Target, a DNA mismatch repair protein: MSDTLITSLPEVPYATPRLSSPRTHLVRASDHLWRVQDDDGRVLGHLRLVPHPLGIRYRAERLHLATATFRLVGDFWNPDDVVAALRAG

Starting nanobody (numbered sequentially along the chain): QVQLQESGGGLVQAGGSLRLSCAASGFSITNYFVGWYRQAPGKEREFVAAIQSETPTYYADSVKGRFTISRDNAKNTVYLQMNSLKPEDTAVYYCAALDTNKGGGGKYWGQGTQVTVSS

Modelled complex:
């Protein structure tokens, strides 16, 4: 176990997380942010890296049409759980 | 120098049609969510329709089947075709653009265009 907890994000672009589902893909928006899109090009929301003492987590942010905003849904260890969360809403 | 400009509003009889335009300047709408919103006197602003990059459309239930949103990226413009207009559609119509590459910020609003539907 490392003596150093994760308190910040990598300074260089993080590799695009792999998703298990072929119907959903990530489109890079910045070093630590991706749009989550389905095969039709629909933006479901964002996947954002966030630091956690035990590692890097993936934040799900859903696109909210009524206010034209992205809203926090949750933080997950597995990028597939981000996608599941965005689809469940 | 970034702005959205709505046009195409006016007075129309019930059952008639209007086409609104939302022209963007100072940025490209290609990666933006662009939506139409409306506000009637004494009411809160409500969502009407939206279009994203490659996806076709989203509509409020009250306008489905009557309104069609579309985009022309070459003209950097989004359109709202409004058919079978009803007096209840009377409102100031605004367009908004949200940068889907950012977690917050990067949102712009137009100044609005009046639509009045007479009985």
């Amino acid at each position: 176990m490392s003596d150093t907890l994760i308190t910040s994000l990598p300074e260089v672009p993080y590799a695009t997380p792999r998703l298990s589902s072929p119907r959903t893909h990530l489109v890079r928006a910045s070093d630590h942010l991706w749009r989550v899109q389905d095969d039709d090009g629909r933006v479901l929301g964002h996947l954002r890296l966030v630091p956690h003492p035990l590692g890097i987590r993936y934040r799900a942010e859903r696109l909210h049409l009524a206010t034209a905003t992205f809203r926090l849904v949750g933080d997950f260890w597995n990028p597939d759980d981000v996608v599941a969360a965005l689809r469940a809403g | 120098q970034v702005q959205l400009q709505e046009s195409g509003g006016g007075l129309v009889q019930a059952g008639g049609s209007l086409r609104l335009s939302c022209a963007a300047s100072g940025f490209s709408i290609t990666n933006y969510f662009v939506g139409w919103y409306r506000q009637a006197p004494g009411k809160e602003r409500e969502f009407v329709a939206a279009i994203q990059s490659e996806t076709p459309t989203y509509y409020a239930d009250s306008v489905k089947g009557r309104f069609t949103i579309s985009r022309d990226n070459a003209k950097n413009t989004v359109y709202l075709q409004m058919n079978s207009l009803k007096p209840e559609d009377t409102a100031v119509y605004y367009c908004a653009a949200l940068d889907t590459n950012k977690g917050g910020g990067g949102k712009y609003w137009g100044q609005g265009t009046q639509v009045t539907v007479s009985s």

All structures and outcomes here reflect a model's predictions of the interface, not laboratory measurements.

## Mutant 1

The combination of p.Phe33Gly in CDR1 with p.Thr55Arg and p.Tyr58Met in CDR2 was inferior by the score to the starting design, which remained the baseline. Originally, binder Phe33 and Tyr58 rested on target Leu65, Thr55 lay against target Gly41 and Arg42, and Tyr58 hydrogen-bonded to that arginine. The mutant could not be placed reliably. Removing aromatic rings or bringing like charges together may have hurt, but the effects were not separable.

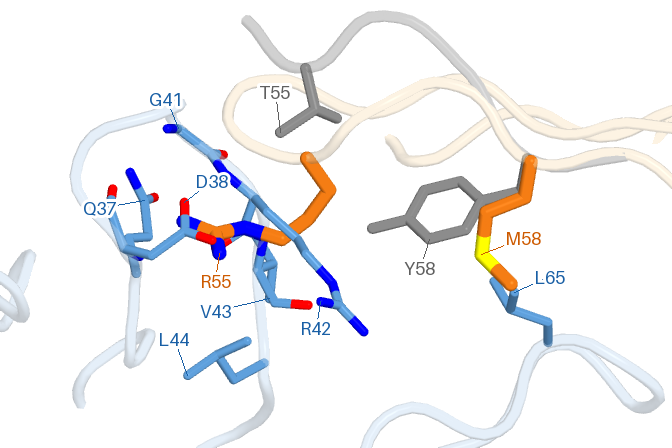
Mutations p.Thr55Arg and p.Tyr58Met overlaid on the baseline pose near target Gly41, Arg42 and Leu65, with old side chains gray, new ones orange and target residues blue. In every panel, a dashed line is a polar contact in that particular model; the discussion ignores those that don't recur across predictions.

## Mutant 2

The CDR2 mutation p.Thr55Pro was computed to be roughly neutral and was not kept. Proline only grazed target Asp40, giving up threonine's packing against Gly41 and Arg42, which apparently had contributed little.

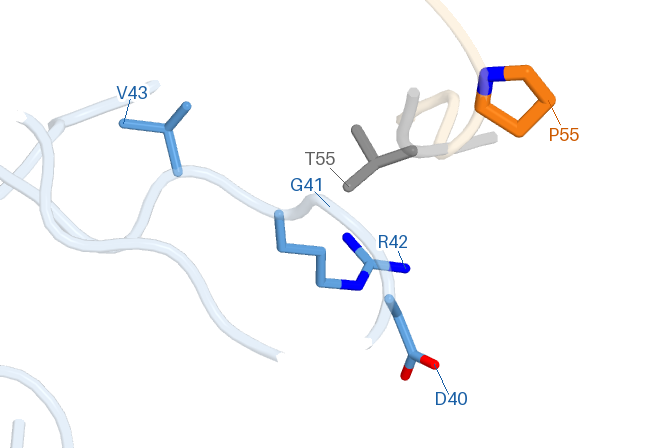
Mutation p.Thr55Pro beside target Asp40, Gly41 and Arg42.

## Mutant 3

Also in CDR2, p.Gln52Ser was computed to be unfavorable and was dropped. Glutamine had leaned on target Val43, whereas serine left the binding mode uncertain, perhaps because it was too short to reach that loop.

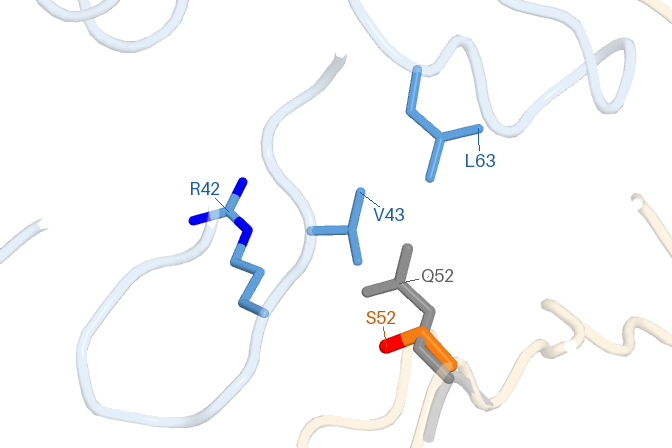
Mutation p.Gln52Ser overlaid on the baseline pose near target Arg42, Val43 and Leu63.

## Mutant 4

With p.Lys102Tyr in CDR3, the design was about level by the score, so the baseline stood. Lysine had skimmed target Leu33, His46 and Phe70; tyrosine settled against target Leu9, Val50 and Pro51 as the nanobody shifted. Binder Gln52 and Thr100 gained hydrogen bonds to target His46 and Ser30, respectively, but binder Thr55 and Tyr58 lost their packing on the target's Gly41–Arg42 loop. Gains and losses seemed to cancel.

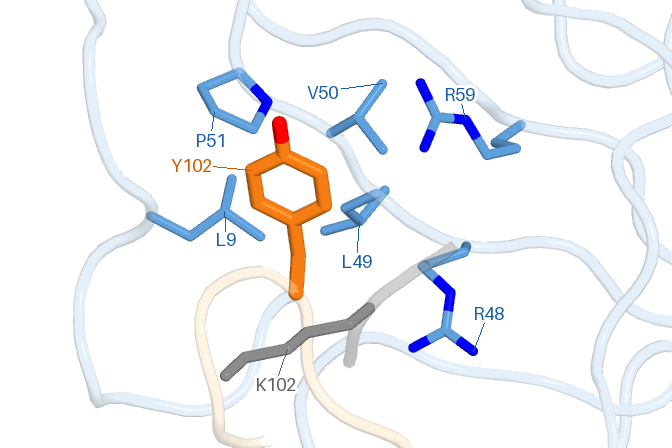
Mutation p.Lys102Tyr near target Leu9, Val50 and Pro51, with the old binder overlaid on the new pose.

## Mutant 5

The p.Gln52Asn mutant was inferior by the score and was set aside. The baseline's contact with target Val43 gave way to an unresolved pose. Asparagine retains the amide but is one methylene shorter, suggesting that reach mattered here.

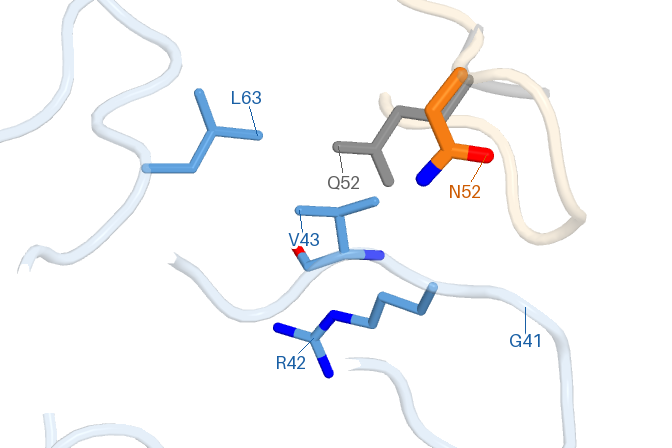
Mutation p.Gln52Asn overlaid on the baseline pose near target Gly41, Arg42 and Val43.

## Mutant 6

In CDR2, p.Pro56Ile was computed to be highly favorable and became the baseline. Proline had made no lasting contact, while isoleucine took over the packing against target Gly41 and Arg42 from binder Thr55. Binder Gln52 also gained a hydrogen bond to the Gly41 backbone. Isoleucine probably suited the flat glycine surface and arginine's aliphatic stem, and removing proline may have let CDR2 settle.

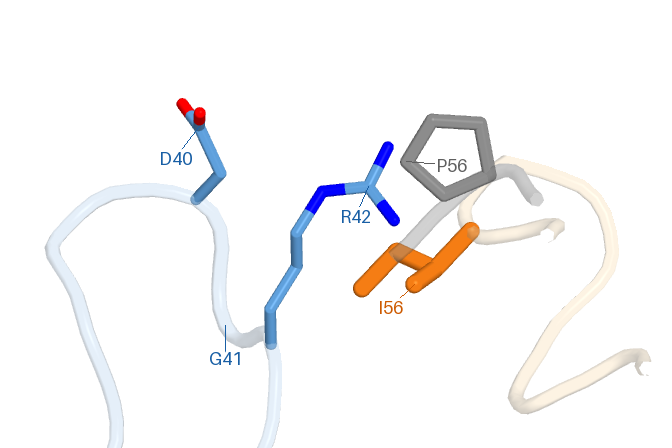
Mutation p.Pro56Ile beside target Asp40, Gly41 and Arg42.

## Mutant 7

Against this baseline, p.Gln52Ala was far inferior by the score and was discarded. Glutamine had hydrogen-bonded to the target backbone at Gly41 and Val43 while resting on Val43. Alanine's methyl group cannot form such bonds, which plausibly explained why no dependable pose emerged.

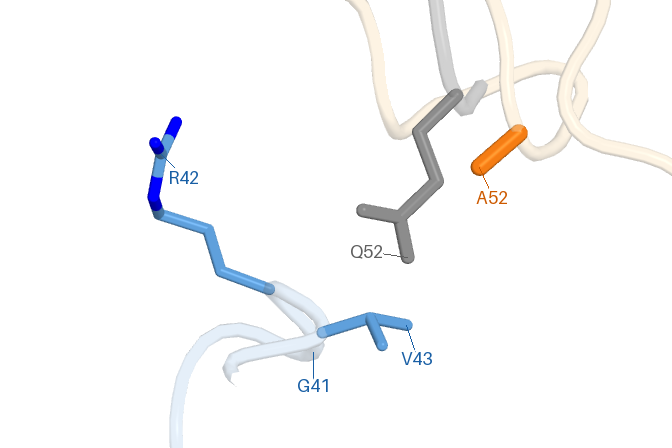
Mutation p.Gln52Ala near target Gly41, Arg42 and Val43.

## Mutant 8

The CDR3 mutation p.Thr100Leu was superior by the score and was carried forward. Leucine preserved threonine's backbone hydrogen bond to target His46 and its contact with target Phe70, and also reached target Val43. A longer nonpolar side chain likely suited these hydrophobic neighbors better.

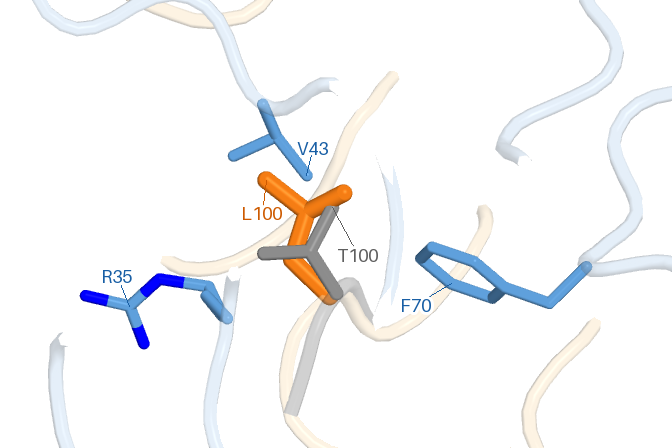
Mutation p.Thr100Leu among target Arg35, Val43 and Phe70.

## Mutant 9

Switching isomers with p.Leu100Ile was computed to be unfavorable, so leucine stayed. The backbone bond to target His46 survived, but isoleucine lay against target Arg35 instead of Val43 and Phe70. Branching nearer the backbone may have steered it off the hydrophobic patch.

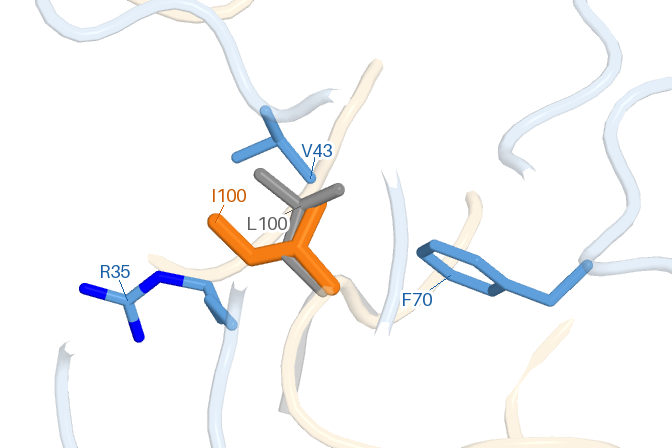
Mutation p.Leu100Ile among target Arg35, Val43 and Phe70.

## Mutant 10

Spanning the three CDRs, p.Phe33Thr, p.Ile56Val and p.Gly104Gln were together far inferior by the score and were not adopted. Threonine only brushed target Leu63 and Leu65, where phenylalanine had packed. Valine kept isoleucine's contact with target Arg42 but not Gly41, and Gln104 lost glycine's faint touch on target Arg48. Binder Gln52 also lost its Gly41 bond, and framework Tyr37 its packing on target Ala66. Reduced hydrophobic coverage was a plausible cause, though no mutation was isolated.

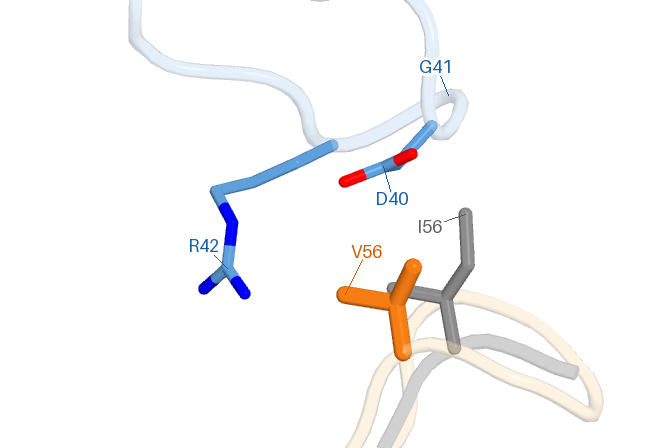
Mutation p.Ile56Val beside target Asp40, Gly41 and Arg42.

## Mutant 11

Combining p.Thr30Ser and p.Phe33Leu in CDR1 with p.Lys107Ala in CDR3 was computed to be favorable, and all three entered the baseline. Binder position 30 made no stable contact before or after. Binder Leu33 retained target Leu63 but released Leu65. Lys107 had bonded to the backbone of target Thr67 and rested on Ala68; alanine instead formed a backbone-to-backbone hydrogen bond with Ala68. The small side chain may have allowed a closer approach to that strand, but the gain belonged to the set.

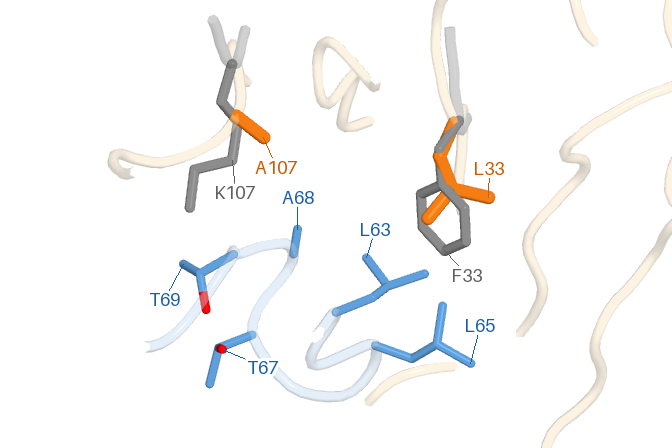
Mutations p.Lys107Ala and p.Phe33Leu near target Leu63, Leu65, Thr67 and Ala68.

## Mutant 12

The mutant bearing p.Tyr58Trp in CDR2 with p.Leu100Glu and p.Gly106Ile in CDR3 was computed to be strongly unfavorable and was rejected. In the baseline, Tyr58 covered target Arg42 and Leu65, Leu100 met target Val43, and Gly106 skirted target Ala68 and Thr69. With no trustworthy pose for the mutant, crowding or a charge beside Val43 could only be suspected.

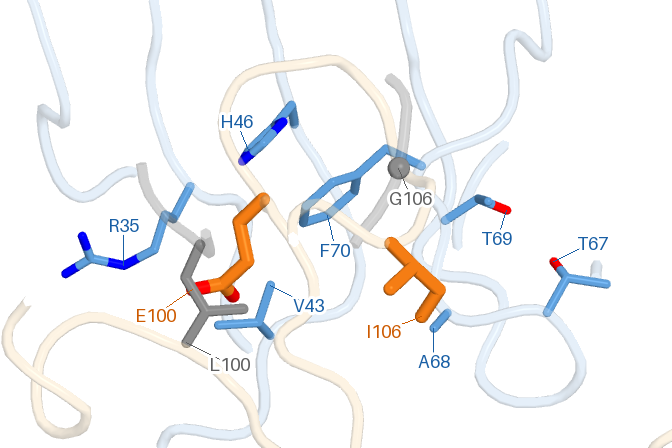
Mutations p.Leu100Glu and p.Gly106Ile overlaid on the baseline pose near target Val43, His46, Ala68 and Thr69.

## Mutant 13

The CDR2 reversion p.Ile56Pro, joined by p.Leu100Phe and p.Gly104Thr in CDR3, was far inferior by the score, leaving the baseline unchanged. Proline held target Arg42 but lost Gly41. Thr104 gave up glycine's backbone bond to target Glu61 and scarcely reached Arg48, while binder Ala107 lost its bond to target Ala68. Phe100 added contacts with target Arg35 and Phe70, but any benefit seemed outweighed by the losses.

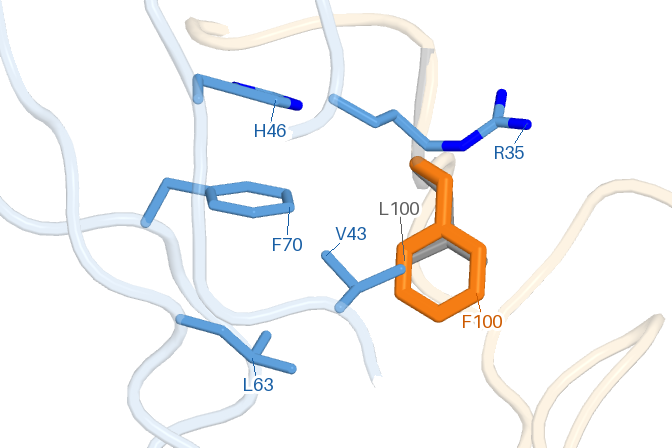
Mutation p.Leu100Phe among target Arg35, Val43, His46 and Phe70.

## Mutant 14

Together, p.Gln52Glu in CDR2 and p.Leu98Trp and p.Asn101Tyr in CDR3 were computed to be very unfavorable; none was retained. Glu52 bonded to target His46 instead of the Gly41 and Val43 backbone, possibly because a carboxylate cannot donate hydrogen bonds as an amide does. Trp98 bonded to the backbone of target Ala68 but lost leucine's packing on Thr69 and Phe70. Tyr101 exchanged target Ala29 and Arg35 for Asp31 and Arg48. Binder Thr57 also lost its backbone bond to target Arg42, and such broad rearrangement left individual effects unclear.

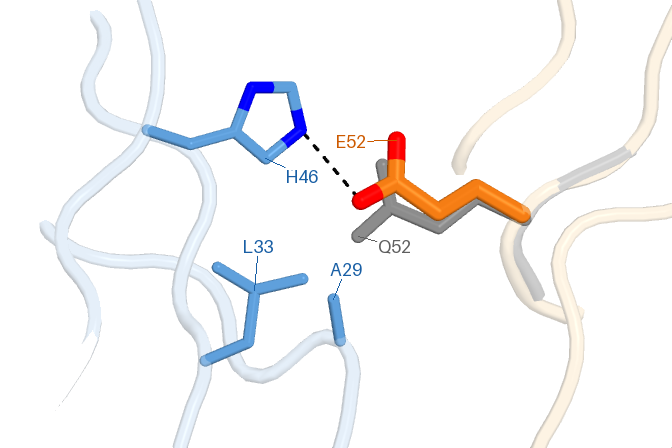
Mutation p.Gln52Glu near target Ala29, Leu33 and His46, with the old binder overlaid on the new pose.

## Mutant 15

By the score, p.Gly103Pro in CDR3 was comparable to the baseline, and it was not taken forward. Glycine had lightly touched target Leu33, His46 and Glu61, whereas proline nestled against target Leu33 and Arg48. The contacts did not explain why this brought no gain.

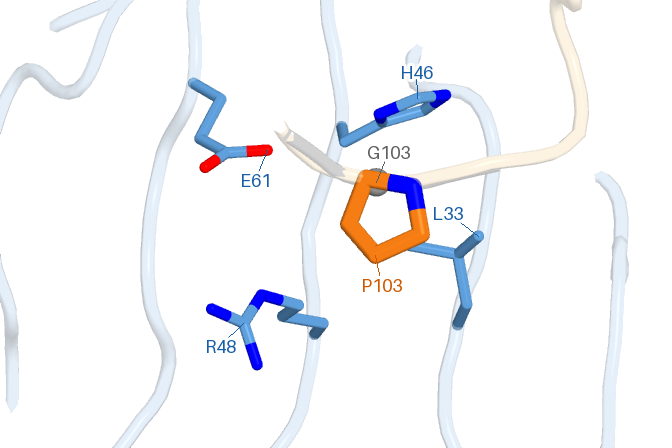
Mutation p.Gly103Pro near target Leu33, His46, Arg48 and Glu61.

## Mutant 16

On its own, p.Leu98Phe in CDR3 was far inferior by the score and was not kept. Leucine had lain along target Ala68, Thr69 and Phe70; phenylalanine traded Thr69 for target Leu63. Binder Leu33 moved from target Leu63 to Leu65, binder Tyr37 lost target Ala66, and binder Ala107 lost its bond to Ala68. The larger ring probably displaced its neighbors.

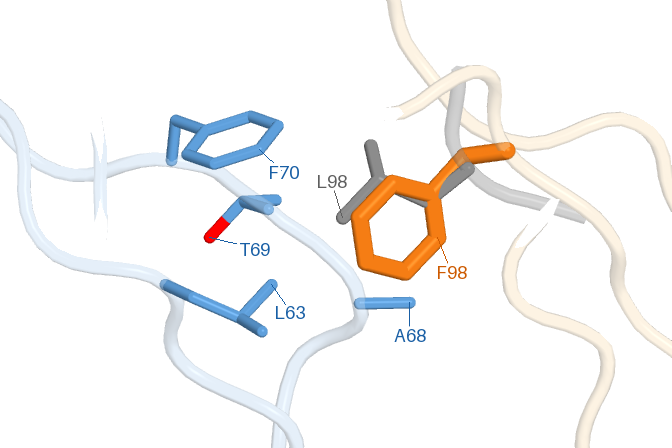
Mutation p.Leu98Phe among target Leu63, Ala68, Thr69 and Phe70.

## Overall assessment

Mutant 11 was the best design, far superior to the start by the score and with a confidently predicted interface. It carried p.Thr30Ser, p.Phe33Leu, p.Pro56Ile, p.Thr100Leu and p.Lys107Ala.

Its sequence: QVQLQESGGGLVQAGGSLRLSCAASGFSISNYLVGWYRQAPGKEREFVAAIQSETITYYADSVKGRFTISRDNAKNTVYLQMNSLKPEDTAVYYCAALDLNKGGGGAYWGQGTQVTVSS

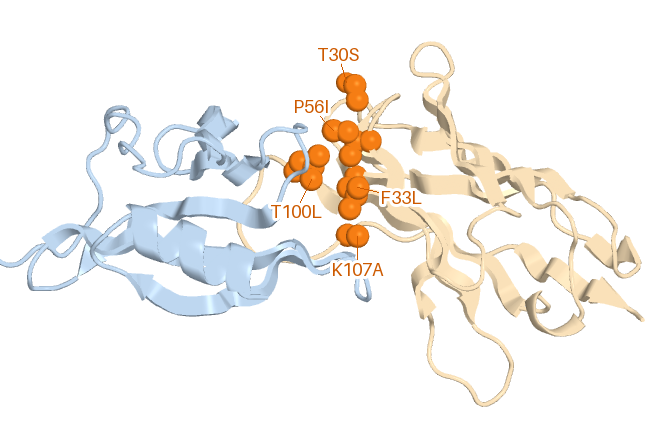
The final complex, with the target pale blue, the binder pale orange and side chains differing from the start as orange spheres.

The predictions favored a binder that engaged both the target's Gly41–Val43 loop and its Leu63–Phe70 stretch. At the loop, they favored glutamine's long amide at binder position 52 for backbone hydrogen bonds, isoleucine at 56 for packing, and leucine over threonine or isoleucine at 100. Along the other stretch, leucine was strongly preferred to phenylalanine at binder position 98, while binder Leu33 and Ala107 were favored only as a set with Ser30.

Other modelled contacts were never tested singly. The binder's aromatic Tyr37, Phe47 and Tyr58 gathered around target Leu65, its Asn101 bonded to target Arg35, and its Thr57 and Gly104 backbones bonded to target Arg42 and Glu61, respectively.

For predicted binding, the things to avoid in the binder were shorter side chains at 52, proline at 56 and aromatic bulk at 98. New packing at 102 or 103 offered no computed advantage.